# Redesigning a minibinder for a tetratricopeptide repeat protein

A methionine projects from the first helix of our target, a tetratricopeptide repeat protein, offering a flexible, oily side chain for a partner to settle around. Nearby lie leucines, a phenylalanine and a few charged residues.

The target sequence: MNIEALECMLAAGKDGALLCFGLGKGWLDAGNPVRAATHLGRCVVLDPQYSAAWKLLGKAWLASGQPQAAREAWQRGLSVAGSKGDQQARKEMQVFLRRLDREQADLAKAG

The starting minibinder, 85 residues long: SIDEIVKIFKKMSRKEQIKFLQESANKALELARGKIKNDPAVQKFIMNKMLLAFRLLADGLIDESEPEVKEVFDKLGEAILEAAA

Here is the predicted structure of the unmutated complex.
Amino acid sequence: MNIEALECMLAAGKDGALLCFGLGKGWLDAGNPVRAATHLGRCVVLDPQYSAAWKLLGKAWLASGQPQAAREAWQRGLSVAGSKGDQQARKEMQVFLRRLDREQADLAKAG
Amino acid sequence: SIDEIVKIFKKMSRKEQIKFLQESANKALELARGKIKNDPAVQKFIMNKMLLAFRLLADGLIDESEPEVKEVFDKLGEAILEAAA
């Protein structure tokens, strides 16, 4: 994913949920989950029905060390995917939430 | 409209889908290197090809783990930068 190209599109005045999704994906792939979460947060404000953006937002928050924000993003994404009948996105985020809960429980035992 | 293109894309075979993406990226790059790259309509066309690719990615219809799809995104990114130069 070419972040420079996407920033160029933004500087040219292109704006919208889809560009914010692309920037979020690009920053996440580049290993900067904090910047990814910023763009994906804007994406879901612009289009709250965007299941894929909720999914990536949770991934970005988790990679940022923010597991509670990740949980909230995936819980909202589940609700959105359910109301749209998007069973694939719903199943994916259920898996992410179950894994997160297990990892948090394991960390609580270790501390 | 992007929704109509997505409907057509879904009906293609996988081989046709990859060819469609490759041709789109190649055309965007050709225009970005051509004499009319500074035309606002050409600029918009190139950017819209990137947005379509993101829509297909977001809908789960394509995945960058496929080398052919990754190459399409690389070429579209190059086209955007060439058009801006």

That methionine is the target's M9, and the binder's third and fourth helices meet over it. All structures and binding changes here come from a computer model that predicts and evaluates interfaces; none is measured. Each variant is made from, and compared with, the best design so far, called the reference.

## A84Y

Which is predicted to bind more tightly, the A84Y variant or the reference? The reference. Binder A84, near the end of helix 4, only grazes target C8. Tyrosine rests against both C8 and A12, but binder L51 loses touch with target L19. The ring may gain its contacts at the expense of the fit elsewhere.

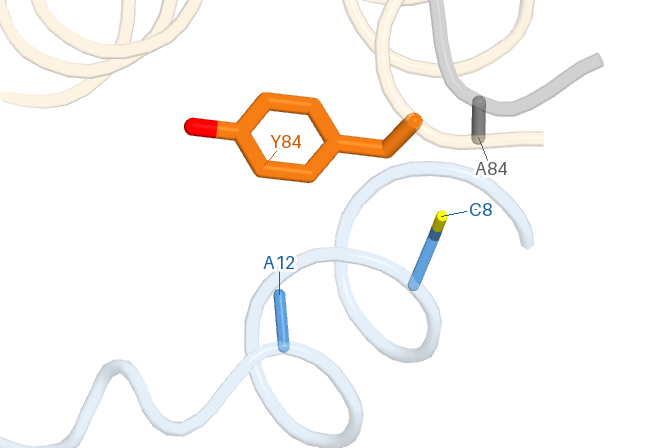
A84Y beside target C8 and A12, with the old side chain gray, the new one orange and target residues blue. Dashes in these pictures mark polar contacts in a single prediction; the text goes by what most predictions agree on, which may be fewer bonds.

## I80T

Does I80T impair predicted binding? Yes, severely. Binder I80, on helix 4, nestles against target A5, C8 and M9. With threonine, the binder can no longer be placed reliably. A smaller side chain bearing a hydroxyl probably suits this nonpolar patch poorly.

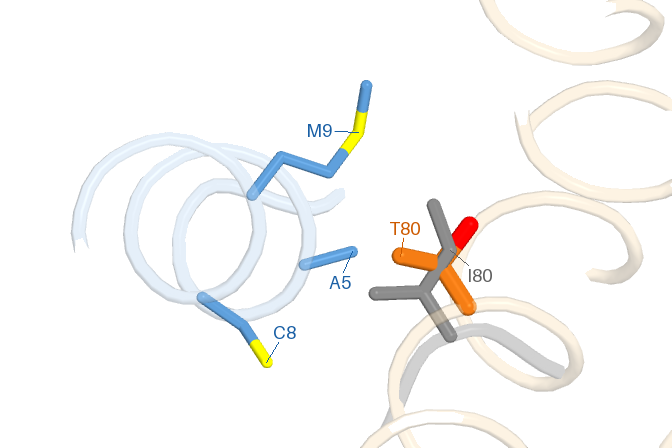
I80T with target A5, C8 and M9.

## K44D

Is K44D damaging? No, predicted binding improves. Binder K44, on helix 3, has no lasting contact with the target, whereas aspartate forms a salt bridge to target K14. Binder M47 also picks up target A12. Offering the lysine an opposite charge is the likely benefit, and K44D is carried forward.

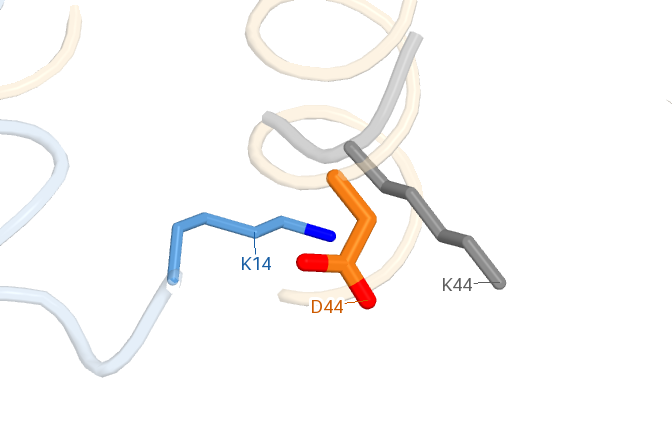
K44D with target K14.

## R55I

What is the verdict on R55I? Strongly detrimental in the model. Both side chains lie against target L18 from helix 3. Binder L51 loses target L19, while binder E64 gains contact with target M1. These shifts hardly explain so large a drop, though branched isoleucine may fit less easily than flexible arginine.

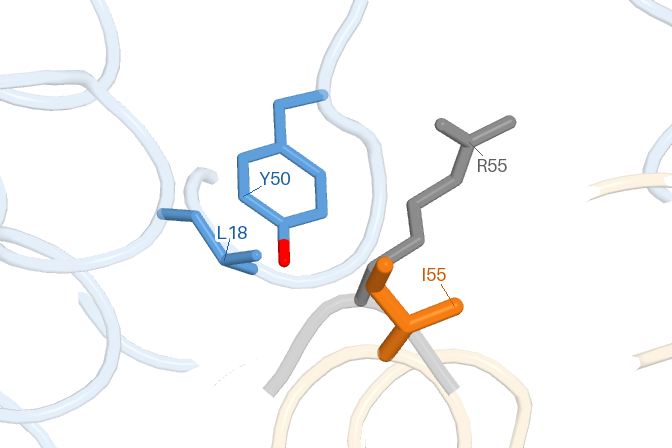
R55I with target L18 and Y50.

## A58V

Does the A58V variant or the reference hold the target better? The reference is predicted to. Binder A58, on helix 3, touches target F21. Valine reaches Y50 as well, but binder F73 loses target M1, suggesting that extra bulk here nudges the binder out of position.

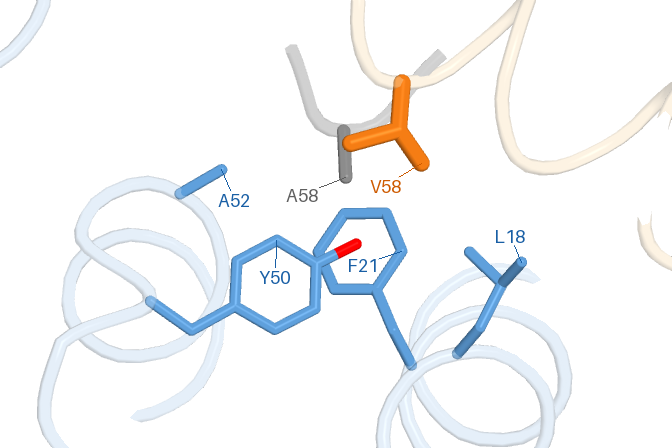
A58V with target L18, F21, Y50 and A52.

## L81M

Does L81M weaken binding? Yes, according to the prediction. Binder L81, on helix 4, sits against target E4 and A5. Methionine keeps both and extends to C8, which binder I80 then gives up. The longer chain may be intruding on its neighbor.

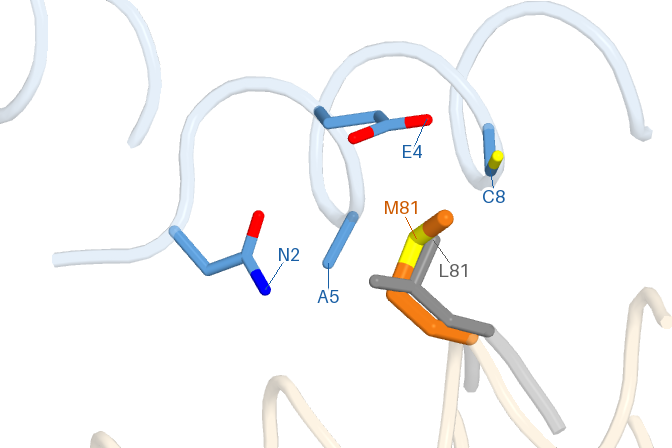
L81M with target E4, A5 and C8.

## N38G

Does N38G do any damage? It doesn't; computed binding improves. Neither residue at this binder loop position engages the target consistently, so contacts offer no explanation. Glycine might let the loop turn more comfortably. N38G joins K44D in the reference.

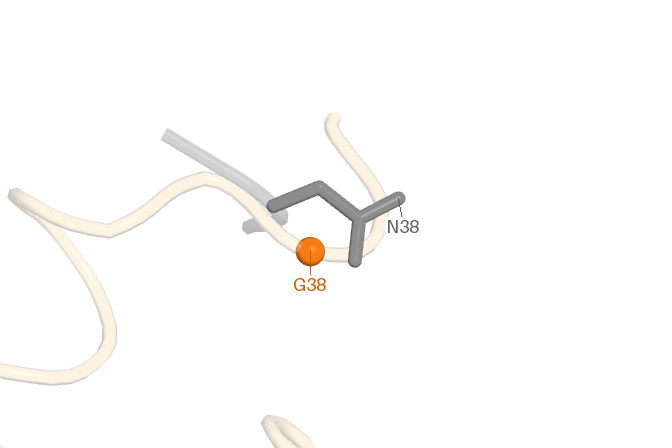
N38G, with no target residue close enough to draw.

## L51F

How does L51F fare? Predicted binding is far worse. Binder L51, on helix 3, fits among target M9, L18 and L19. Phenylalanine keeps these and adds K14, and binder F54 gains target L18, but binder N48 loses a hydrogen bond to target K14. The ring is plausibly too bulky for this spot.

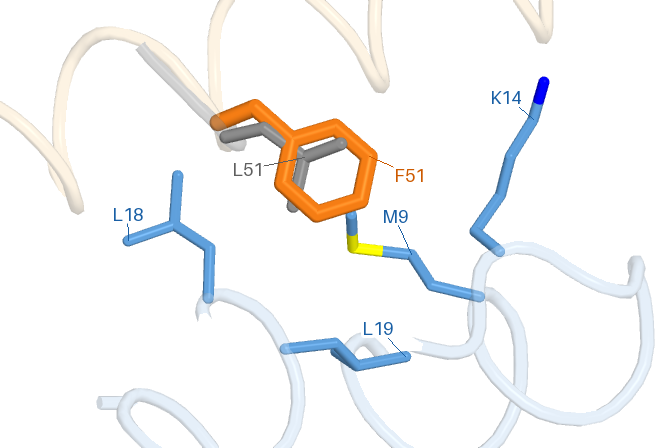
L51F with target M9, K14, L18 and L19.

## F54L

Between F54L and the reference, which should bind more tightly? The model favors F54L. Binder F54, on helix 3, meets target M1, L6 and G22. Leucine trades L6 for L18, while binder L51 releases target L18 and L19. The smaller side chain may settle more easily against the target's helices. F54L is kept alongside K44D and N38G.

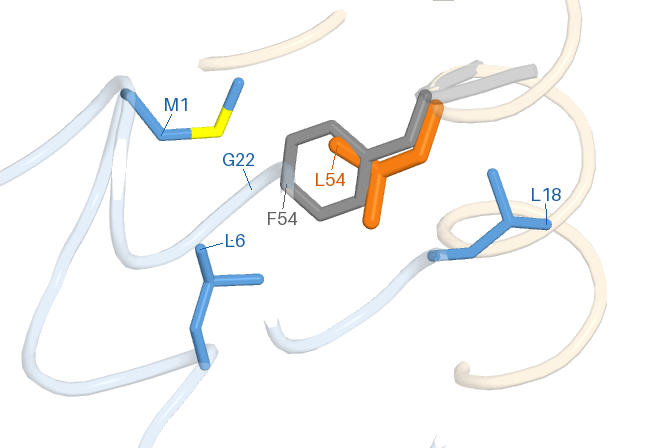
F54L with target M1, L6, L18 and G22.

## M47D

Does M47D impair binding? No, it is predicted to stay intact. Binder M47, on helix 3, leans on target M9, A12 and K14. Aspartate drops A12, and binder E64 comes to rest on target M1. A negative charge near K14 might offset the lost nonpolar surface. With no clear gain, the reference stands.

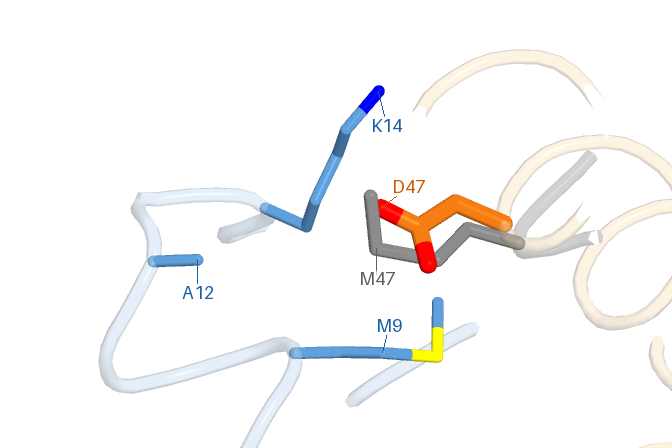
M47D with target M9, A12 and K14.

## M47W

Is M47W harmful? No, modelled binding is stable. Tryptophan covers the same target residues as methionine. Binder L51 and E64 gain packing against target L18 and M1 respectively, but binder D44 loses its salt bridge to target K14. These effects may cancel, and methionine stays.

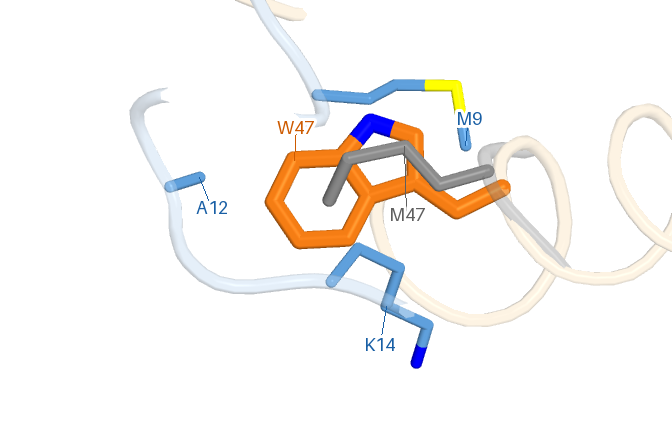
M47W with target M9, A12 and K14.

## G77L

What is the verdict on G77L? Neutral, by prediction. Binder G77, on helix 4, just brushes target N2 and A5, while leucine presses against M1, N2, A5 and L6. Binder R55 gains target Y50, but binder M50 and I80 lose target L6 and C8 respectively. The packing seems merely redistributed, and G77L is set aside.

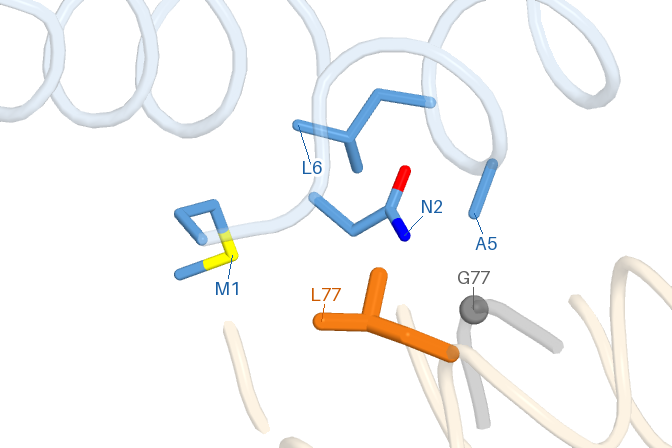
G77L with target M1, N2, A5 and L6.

## N48F

Which binds better, the N48F variant or the reference? Neither; they look equivalent in the model. Binder N48, on helix 3, now only skims target K14, and phenylalanine finds no stable partner. There appears to be little to lose here.

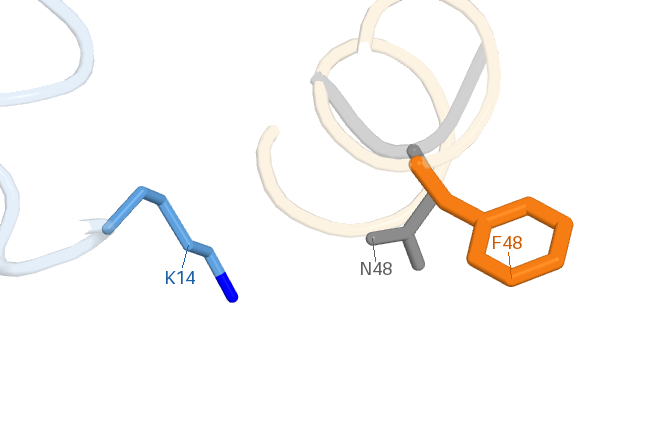
N48F with target K14.

## N48R

Does N48R hurt binding? No, the prediction is about the same. Arginine replaces asparagine's glancing contact with a positive charge near target K14. Like charges repel, but these flexible side chains may have room to soften the effect. The reference keeps N48.

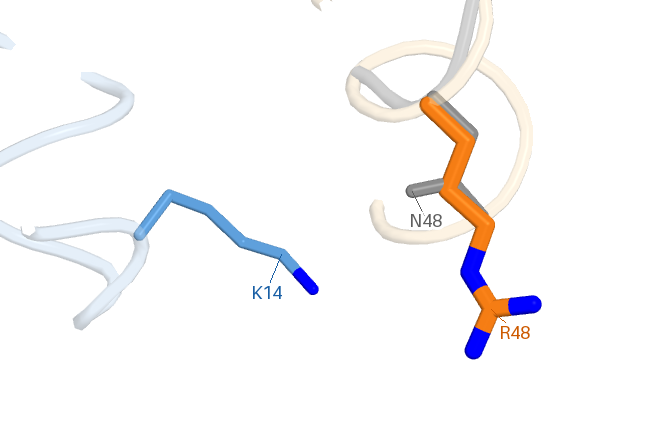
N48R with target K14.

## L81A

Does L81A damage binding? It does; predicted binding suffers. Alanine gives up the contacts that binder L81 makes with target E4 and A5. Since methionine also does worse, this position appears to need leucine's shape as well as its reach.

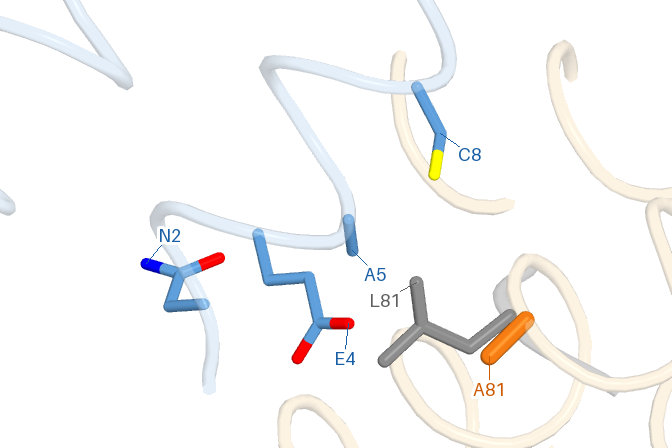
L81A with target E4, A5 and C8.

## E78P

Where does E78P land? Level with the reference in computed binding. Glutamate and proline alike make only faint contact with target N2. Proline often disrupts helices, yet no net cost appears at this point in binder helix 4. The replacement is not kept.

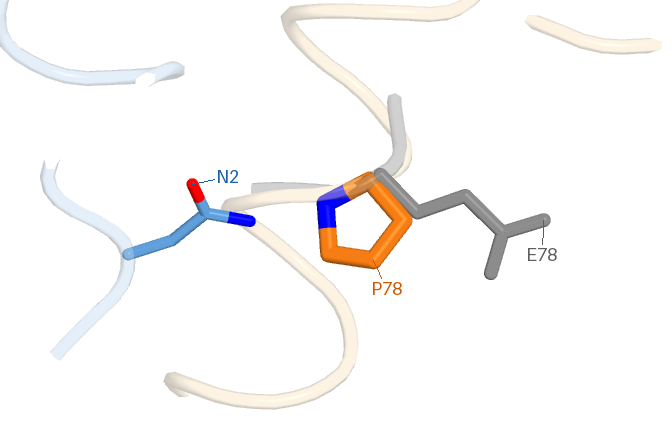
E78P with target N2.

## M47T

Is the M47T variant or the reference the tighter binder? Neither has a predicted edge. Threonine keeps target M9 but loses A12 and K14, while binder E64 settles against target M1. Methionine's longer reach seems dispensable, though the reference is unchanged.

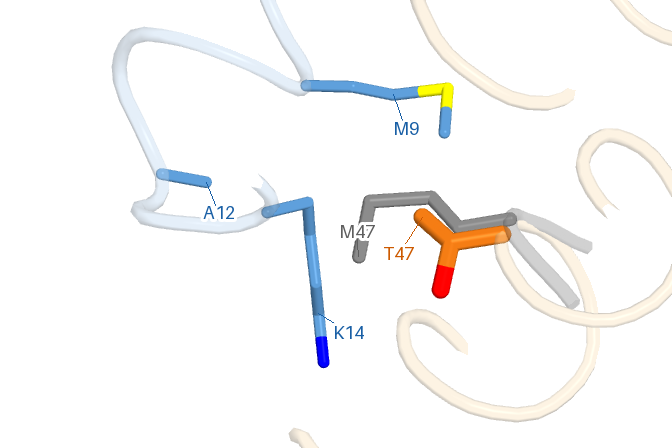
M47T with target M9, A12 and K14.

## M47E

Does M47E impair binding? No, it is expected to hold steady. Glutamate keeps target M9 and K14, loses A12 and forms a salt bridge with K14; binder E64 again rests on target M1. With binder D44 already paired to that lysine, another acid may add little. M47 remains.

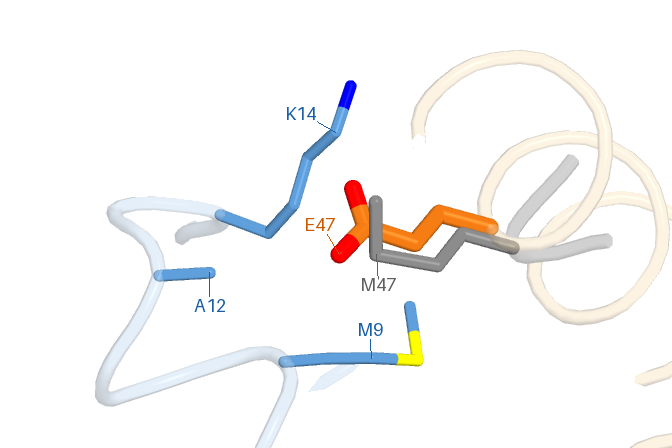
M47E with target M9, A12 and K14.

## The resulting design

The best design is N38G+K44D+F54L, with a confidently modelled interface and far better predicted binding than the start.

Its sequence: SIDEIVKIFKKMSRKEQIKFLQESANKALELARGKIKGDPAVQDFIMNKMLLALRLLADGLIDESEPEVKEVFDKLGEAILEAAA

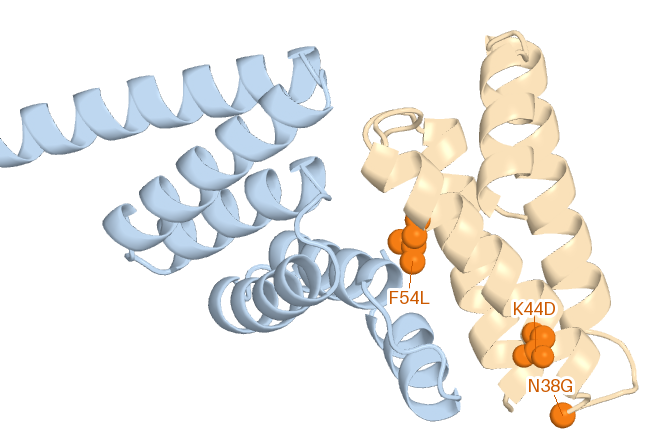
The final complex, with the target pale blue, the binder pale orange and the N38G+K44D+F54L replacements as orange spheres.

## What this target wants from a binder

The predictions favor closely fitted nonpolar side chains. On binder helix 4, that means isoleucine at 80 against target A5, C8 and M9, and leucine at 81 against target E4 and A5. On helix 3, it means leucine at 51 against target M9, leucine at 54 against target M1, L18 and G22, and a small alanine at 58 against target F21. Binder M50, L57 and F73 add further packing, though no variant tests them.

Around this core, the model prefers aspartate at binder position 44 to pair with target K14, arginine at 55 beside target L18, and glycine at 38 in the binder's loop. Binder E64, also untested, forms a salt bridge with target K25. Binder positions 47 and 48 accept varied chemistry, and 77 and 78 each tolerate the one replacement tried.

The predictions argue most strongly against polar threonine at binder position 80, phenylalanine at 51 and isoleucine at 55. They also discourage added bulk at 58 or 84, and a longer or shorter side chain at 81. On this surface, a side chain that touches more of the target often disturbs other contacts, so the fit of the whole interface appears to matter most.